Researcher: The target is the endoribonuclease YbeY from a gammaproteobacterium. What is its binding site like?

Modeller: It combines a sheet bearing charged side chains, a loop rich in aromatic residues and proline, and leucine-bearing helices. Every structure and outcome here is computed, and no binding has been measured.

Researcher: The target sequence is: MTMRLDLQQAVEAEDLPEEHDFQRWCEAALVAAGQETAVELTIRLCDNAEIQQLNRDFRGKDKPTNVLSFPFEALPIDPLQLLDAYAGDTAQLDLPLLGDIVMAPEVIAAEAQAQGKMLHDHFAHMSIHGVLHLLGYDHSKSTDAEAMERLEIDILHGLGIANPYNYIADSG

The starting design, a 78-residue minibinder, is: MRIILPLDVEITLLPKDDDKKPIEVEFKNEMIWIPKGIEIEINLGDNIFYIKGEPGYPIRIKKEGDYIIIEMMKIVKN

Predicted starting complex, target first:
């Protein structure tokens, strides 16, 4: 299985996962979802202001969020075929792009603390969640949400991470 | 759609109307998301090309190695 990860760190933060962590988590999601061909994925770690602007501009919600997924859309007609010819020898960039995942580590860290989760585990969950969205899974009020959550639980379990949907603050 | 250009190609964002000045793209932050309605000018020297975003299809420009990559994405999911 080959996934080419373009990890862009646009924020300074302590205790961020390393590139190999994101690689392992995203590959686990791809394998579990039955993805057999090699793909490219971009993960961008950014500050709250950037993700808030993206959330406002593209979802109409003017607030920071933990993760946004931008699936790649291949249109059937490309009026810029001349530009492809000009670009020349770019064969190493021919992997199908799955899309981009944009994450706000500050929001993710605050969530992990509020929910009593290990920061590393919460990043893993957010990464897997983002990949499943790129693959077309939906987290709406439909039965699709239950299927997506079950798959997330299974993937995380295989990585040694507890079910993120069974948070219980008992006898703490 | 994916367009791959050499890093030395000049890219300019054309504001949607009137009294606003064109903005040359600088890759200080490695990735730039293009707001709806902004037109992108790509200057290849001999030829100039224009791309305009479609509703529901964000355009993103990123630098990867020695290349500029322009991609049309789908509406965001959370």
């Amino acid at each position: 299985m080959t996934m080419r990860l373009d990890l862009q760190q646009a924020v300074e933060a302590e205790d961020l996962p390393e590139e190999h962590d994101f690689q392992r988590w995203c590959e686990a999601a791809l394998v579990a979802a039955g993805q057999e061909t090699a793909v490219e994925l971009t993960i961008r770690l950014c500050d709250n202001a950037e993700i808030q602007q993206l959330n406002r501009d593209f979802r109409g919600k003017d607030k920071p969020t933990n993760v946004l997924s931008f699936p790649f859309e291949a249109l059937p007609i490309d009026p810029l075929q001349l530009l492809d010819a000009y670009a020349g020898d770019t064969a190493q960039l021919d992997l199908p792009l799955l899309g981009d995942i944009v994450m706000a580590p500050e929001v993710i860290a605050a969530e992990a603390q509020a929910q009593g989760k290990m920061l590393h585990d919460h990043f893993a969950h957010m990464s897997i969640h983002g990949v499943l969205h790129l693959l077309g899974y939906d987290h709406s009020k439909s039965t699709d949400a239950e299927a997506m959550e079950r798959l997330e639980i299974d993937i995380l379990h295989g990585l040694g991470i507890a079910n993120p949907y069974n948070y219980i603050a008992d006898s703490g | 759609m994916r367009i791959i250009l050499p890093l030395d190609v000049e890219i300019t964002l054309l504001p949607k109307d009137d009294d606003k000045k064109p903005i040359e793209v600088e890759f200080k932050n490695e990735m730039i998301w293009i707001p709806k309605g902004i037109e992108i000018e790509i200057n290849l020297g001999d030829n100039i090309f224009y791309i305009k975003g479609e509703p529901g299809y964000p355009i993103r420009i990123k630098k990867e190695g020695d290349y500029i990559i322009i991609e049309m994405m789908k509406i965001v999911k959370n």

Substitutions always refer to the binder, and each mutant is compared with the working design, the best so far. What does I3L do? I3, in the first strand, rests against the target's helical L80 and L83.

Modeller: Predicted affinity is essentially unchanged, so I3 stays. The leucine finds no steady partner, while binder N78 gains contacts with target V67 and H129, which may offset the loss.

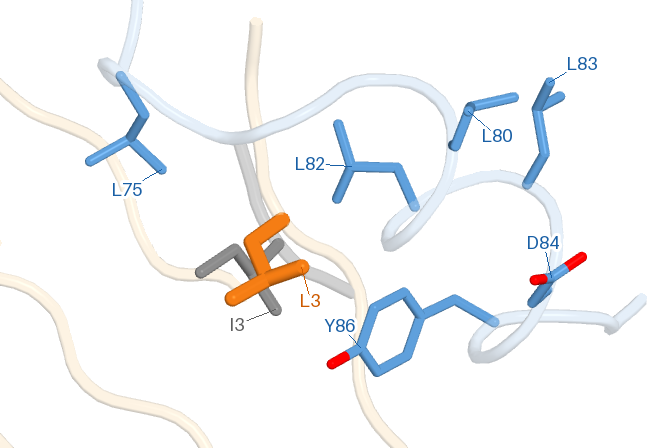
I3L near target L80 and L83, with the old side chain gray, the new one orange and target residues blue. Only one of the repeated predictions is pictured each time, with dashes for its possible hydrogen bonds; only those that persist from model to model count as bonds in the text.

Researcher: How about K63L with M73W? Strand residue K63 grazes target Q8, and loop residue M73 nestles among target F70, F72, L97, G99 and D100.

Modeller: The pair ranks lower, and the model cannot place the binder reliably. A rigid indole may not fit where flexible methionine does, but K63L could also be responsible.

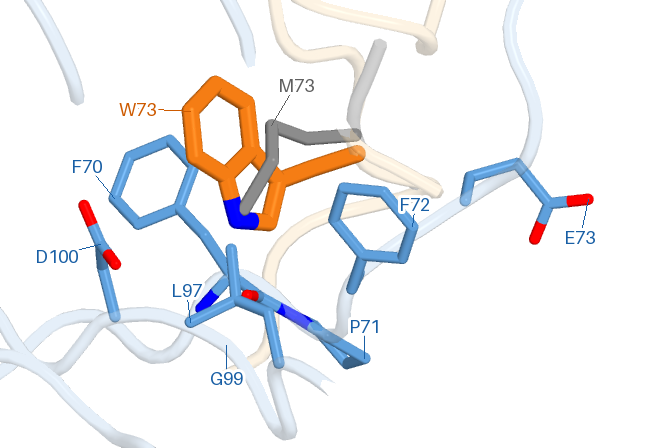
M73W with target F70, F72, L97, G99 and D100.

Researcher: Y67, in the last strand, touches target T90. What happens with Y67L?

Modeller: It ranks about level and is not kept. Leucine has no lasting target contact, and binder W33, F49 and I51 lose some packing. The tyrosine's contact appears dispensable.

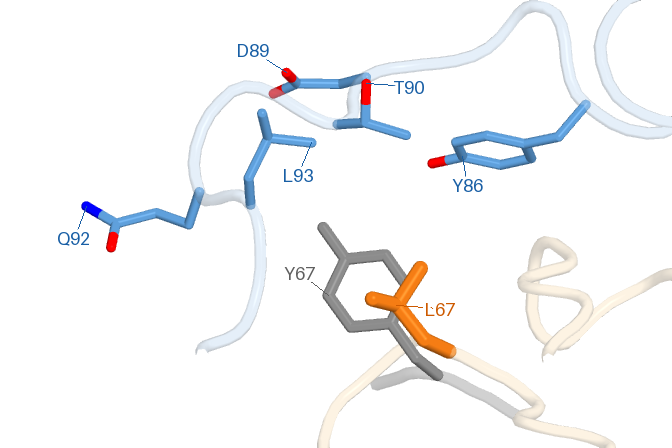
Y67L near target T90.

Researcher: And Y67F, which keeps the ring that meets target T90 but drops the hydroxyl?

Modeller: The computed effect is neutral, so Y67 remains. Phenylalanine lies against target D89, Q92 and L93, and binder K36 hydrogen-bonds to the backbone of target D57. This position seems tolerant of different side chains.

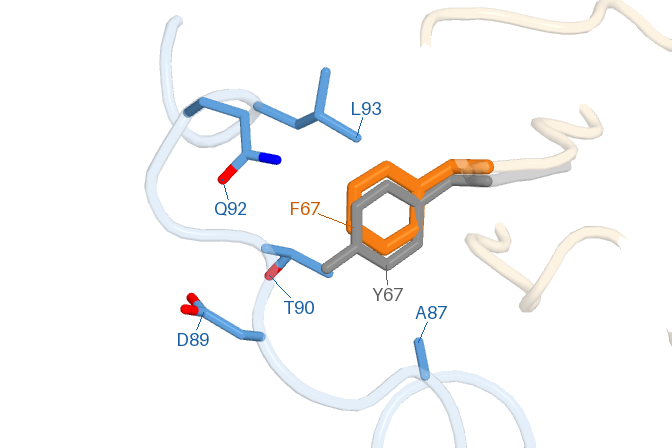
Y67F with target D89, T90, Q92 and L93.

Researcher: What of M72L? This strand residue makes a backbone hydrogen bond with target E73 and leans on target L75.

Modeller: Predicted binding holds steady, and M72 is retained. Leucine preserves both interactions, probably because the hydrogen bond needs no particular side chain and either residue offers a nonpolar surface.

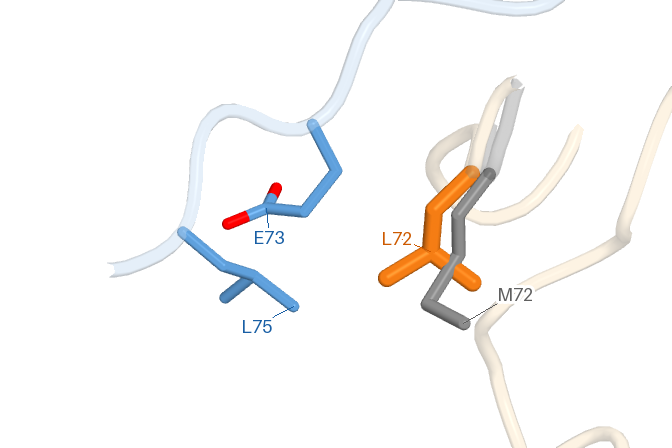
M72L beside target E73 and L75.

Researcher: R60, in the sixth strand, forms a salt bridge with target D100. How does R60V fare?

Modeller: It is computed to be unfavorable, with no trustworthy binding arrangement. Valine is short and uncharged, so losing the salt bridge is the likely cause.

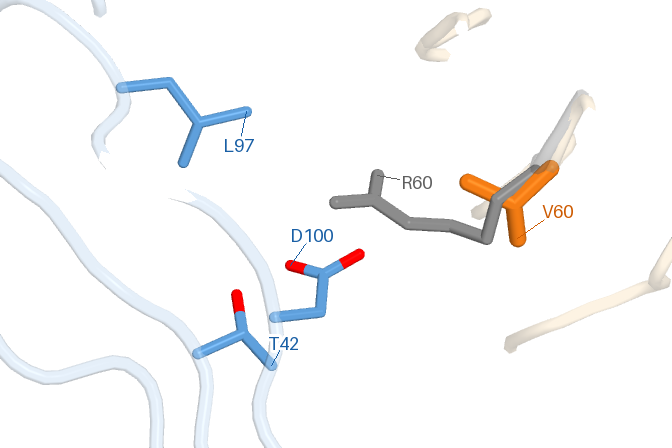
R60V near target D100.

Researcher: Consider I4H with W33Y, both in strands. I4 touches target T90 and L93, while W33 lies against target L54, F58, F70 and D100.

Modeller: This mutant is predicted to bind more tightly and becomes the working design. H4 hydrogen-bonds to target D94, touches A91 and pairs backbones with Y86. Y33 keeps the tryptophan's partners, adds target V102 and hydrogen-bonds to D100. Both rings can donate hydrogen bonds, which plausibly suits nonpolar patches edged by aspartate, though their contributions cannot be separated.

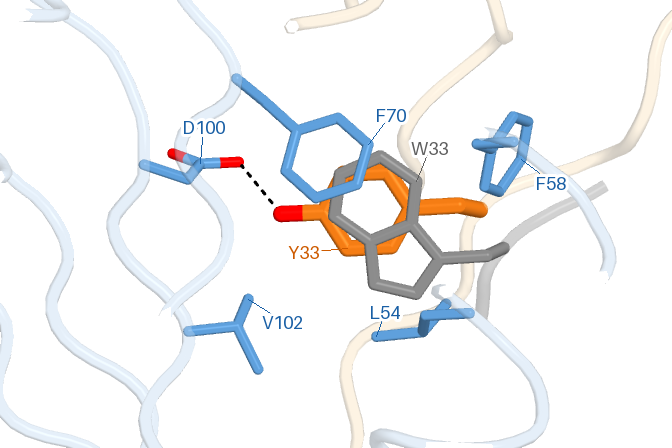
W33Y among target L54, F58, F70, D100 and V102.

Researcher: What about R60Y with K74Q? R60 pairs with target D100. Loop residue K74 has a backbone hydrogen bond to target P71 and a salt bridge to target E73.

Modeller: Predicted affinity falls sharply, and no dependable complex emerges. Both substitutions remove positive charges facing acidic residues. That fits the R60V result, although K74Q may contribute.

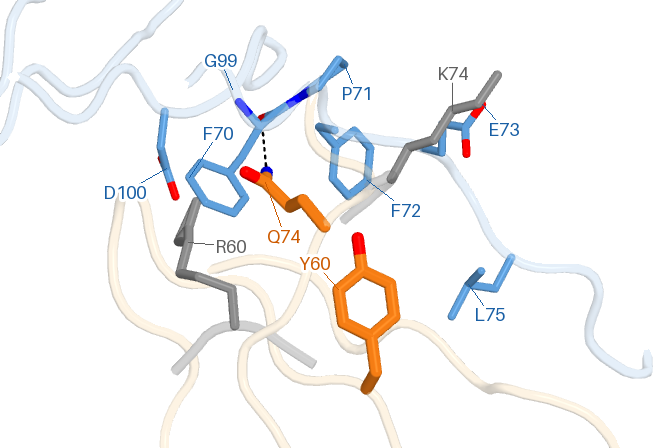
K74Q and R60Y with target P71, E73 and D100.

Researcher: And P58V with K62Q? Loop residue P58 sits against target F58 and F70. Strand residue K62 forms salt bridges with target D6 and E40 and a hydrogen bond with T42.

Modeller: Together they rank far lower, and the binder's placement becomes uncertain. Glutamine cannot form salt bridges, and valine lacks proline's backbone constraint. Either could matter.

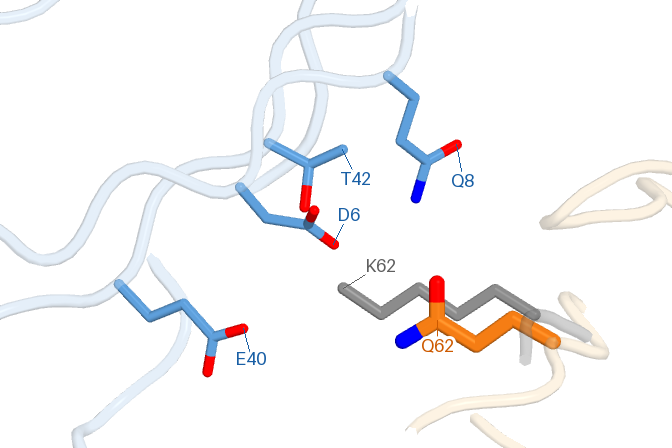
K62Q near target D6, E40 and T42.

Researcher: E41, in the fourth strand, has no steady contact with the target. Does E41K change anything?

Modeller: It is predicted to boost binding and is carried forward. The lysine has no steady partner either. Binder E54 now touches target L75, while binder M1 leaves target Q81 and D84. These contacts do not explain the gain, though a less negative binder may suit this acidic target.

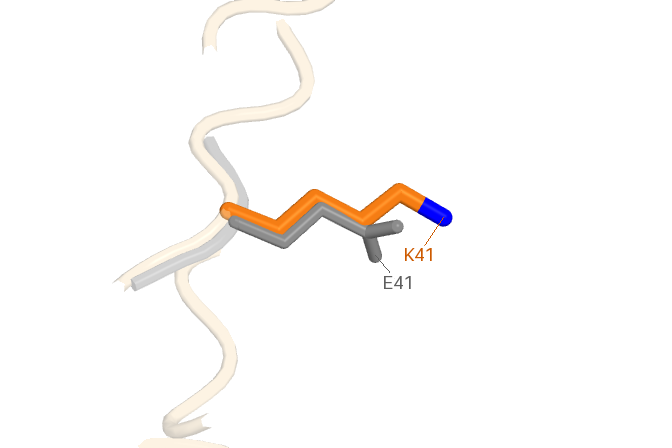
E41K, with no target residue close enough to draw.

Researcher: What if I3L comes with Y57K? I3 now touches target L83, Y86 and A87, and loop residue Y57 touches target L75.

Modeller: The mutant is predicted to bind more weakly. L3 shifts to target L82, and K57 forms a salt bridge with target E73. Binder M1, L5 and E54 lose packing, which the new charge pair apparently does not make up for.

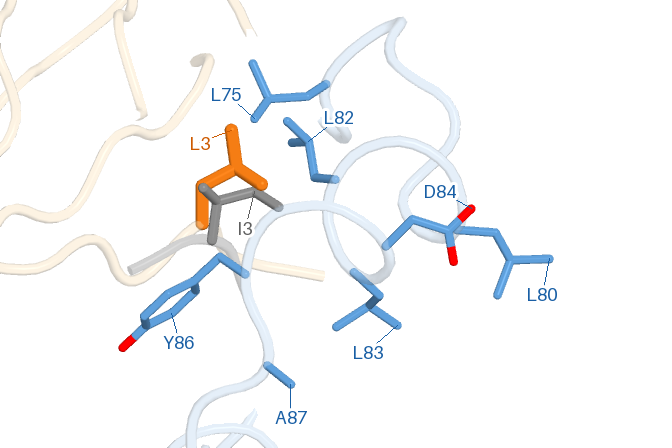
I3L with target L82, L83, Y86 and A87.

Researcher: How do L5F and E71Q do together? Both are in strands, with L5 against target Y86 and E71 against target L97.

Modeller: They are computed to be unfavorable. F5 moves to target L83 and Q71 to target F72, while binder F49 loses target L82. The larger ring may disturb packing along that helix, but neither substitution is isolated.

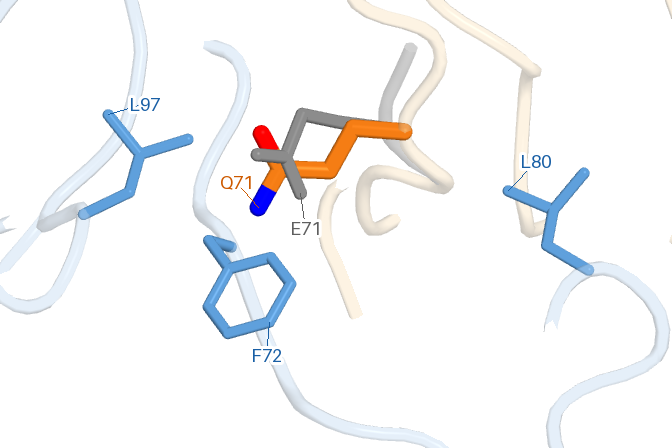
E71Q near target F72 and L97.

Researcher: And E71S alone, replacing the glutamate beside target L97?

Modeller: Predicted affinity rises, so S71 joins the working design. Serine touches target F72, and binder M1 gains a backbone hydrogen bond with target E73 plus packing against P76 and L80. A small, neutral residue may fit these nonpolar surroundings better. Glutamine also reached F72, so that contact alone is no assurance of a gain.

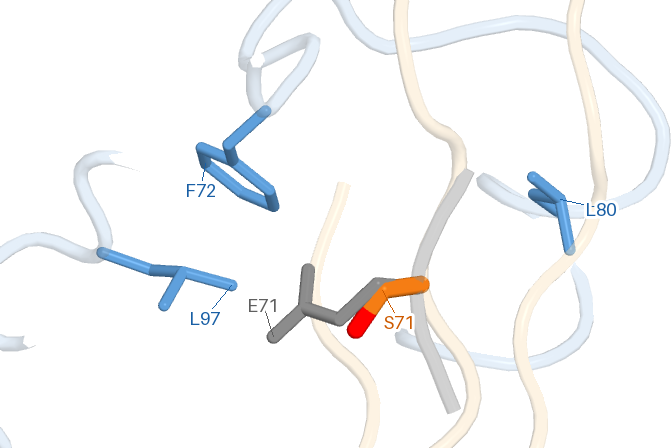
E71S near target F72 and L97.

Researcher: What does I3L do by itself in this background, where I3 meets target L80, L83 and D84?

Modeller: Here it is predicted to diminish binding. L3 touches target L82 instead, and binder M1 loses its hold on target E73, P76 and L80. Isoleucine's branching may help position the N-terminus. Since I3L was neutral in the starting design, its cost seems to depend on the rest of the binder.

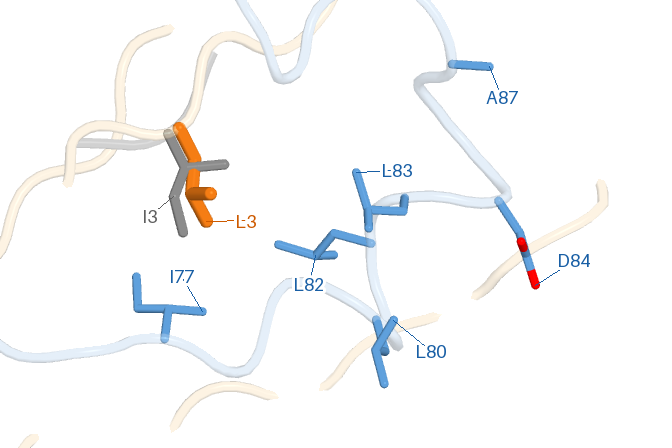
I3L with target L80, L82, L83 and D84.

Researcher: What about M1Q with K62E? M1 bonds through its backbone to target E73 and lies against P76, L80, Q81 and D84. K62 pairs with target D6 and hydrogen-bonds to T42.

Modeller: This mutant is predicted to bind much more weakly. Q1 only brushes target F72 and L75, and E62 sits near the like-charged target D6. Lost packing and repulsion probably both count.

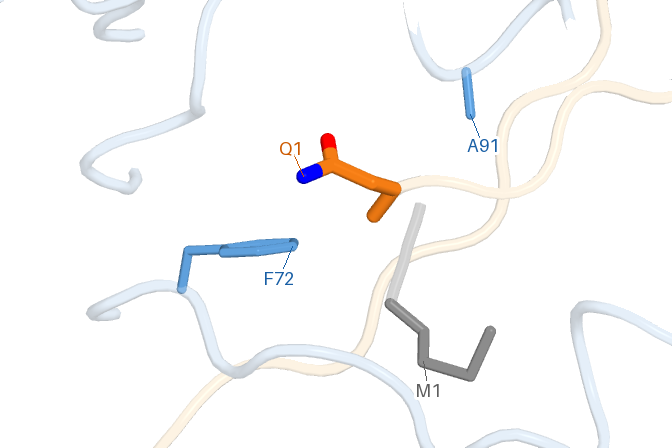
M1Q near target F72 and A91, with the old binder laid onto the new pose.

Researcher: Loop residue L44 touches target Y86. How does L44I compare?

Modeller: It ranks lower. Isoleucine still reaches Y86, but binder M1 loses target E73 and P76, and binder I3 loses target L80, despite new polar contacts elsewhere. Branching nearer the backbone may shift how the binder sits.

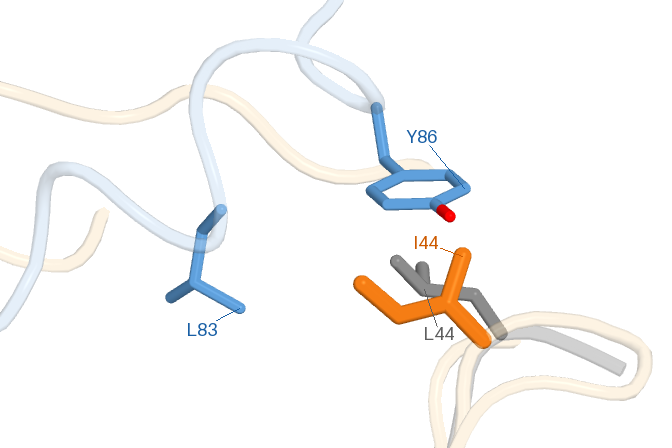
L44I beside target L83 and Y86.

Researcher: What does K62E do alone, replacing the lysine that engages target D6 and T42?

Modeller: Predicted affinity falls. Glutamate keeps no steady contact, as expected of an acid facing an acidic patch. The drop is smaller than with M1Q included, suggesting that M1 matters too.

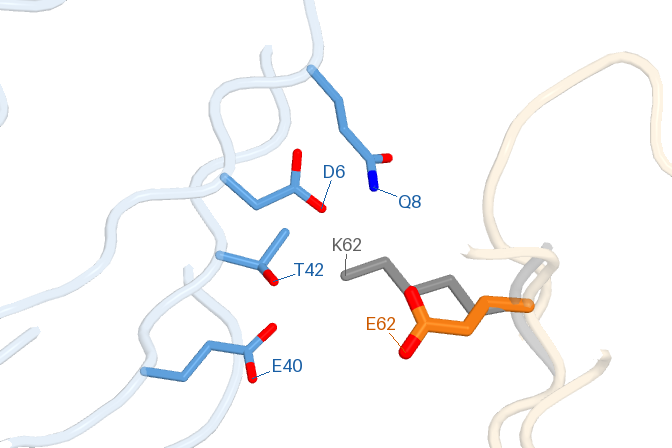
K62E near target D6, E40 and T42.

Researcher: And N29F with I75K, both in loops? N29's backbone hydrogen-bonds to target R44, and I75 only skims target S69 and P71.

Modeller: The pair is computed to be favorable and is kept. F29 has no steady partner, K75 skims the same residues, and binder E30 gains contact with target Q8. The contacts offer little explanation, and neither substitution can take sole credit.

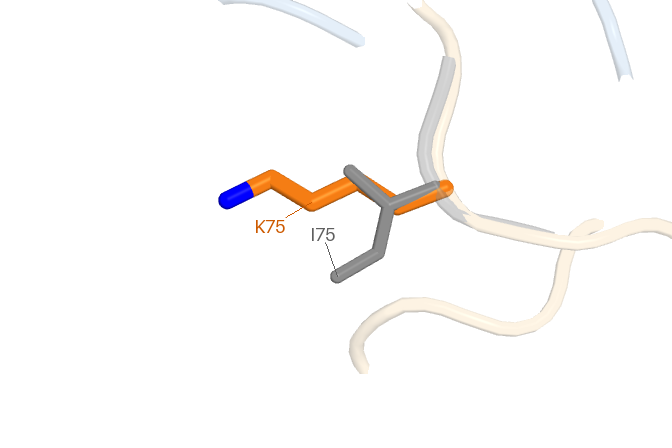
I75K, with no target residue close enough to draw.

Researcher: Which design is best overall?

Modeller: That last mutant, carrying I4H, N29F, W33Y, E41K, E71S and I75K. It ranks far higher than the start, and its interface is predicted with confidence.

Its sequence is: MRIHLPLDVEITLLPKDDDKKPIEVEFKFEMIYIPKGIEIKINLGDNIFYIKGEPGYPIRIKKEGDYIIISMMKKVKN

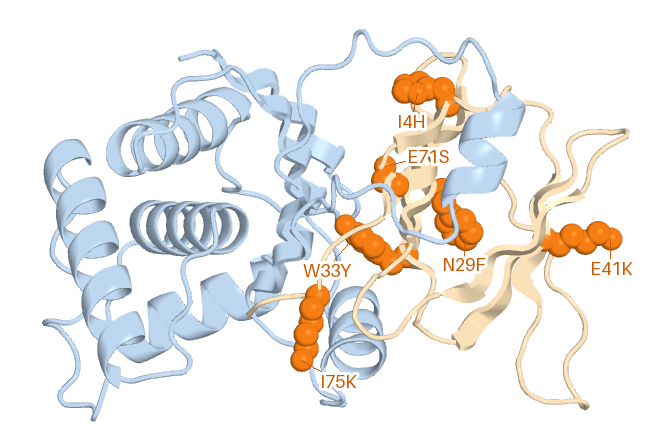
The final complex, with the target pale blue, the binder pale orange and side chains that differ from the start as orange spheres.

Researcher: What does this target want from a binder?

Modeller: The predictions favor positive side chains facing its acidic sheet, with binder R60 at target D100 and binder K62 at target D6. They favor nonpolar packing along the helix bearing target L80, L83 and Y86, supplied by binder M1, I3 and L44 with support from F49 and I51. Binder M72 and K74 hold the target's P71 to E73 loop through backbone hydrogen bonds, while M73 lies against target F70 and F72.

As a pair, the hydrogen-bonding rings H4 and Y33 are favored beside target D94 and D100. So are a small, neutral serine at binder position 71 and a lysine away from the interface at 41. Binder positions 67 and 72 tolerate the hydrophobic replacements tried.

The predictions argue against removing the charge at binder position 60, reversing it at 62, or swapping leucine and isoleucine at 3 or 44 in the improved design. Extra bulk at 5 or 73 and a polar residue at 1 are also suspect, though each appears only alongside another substitution.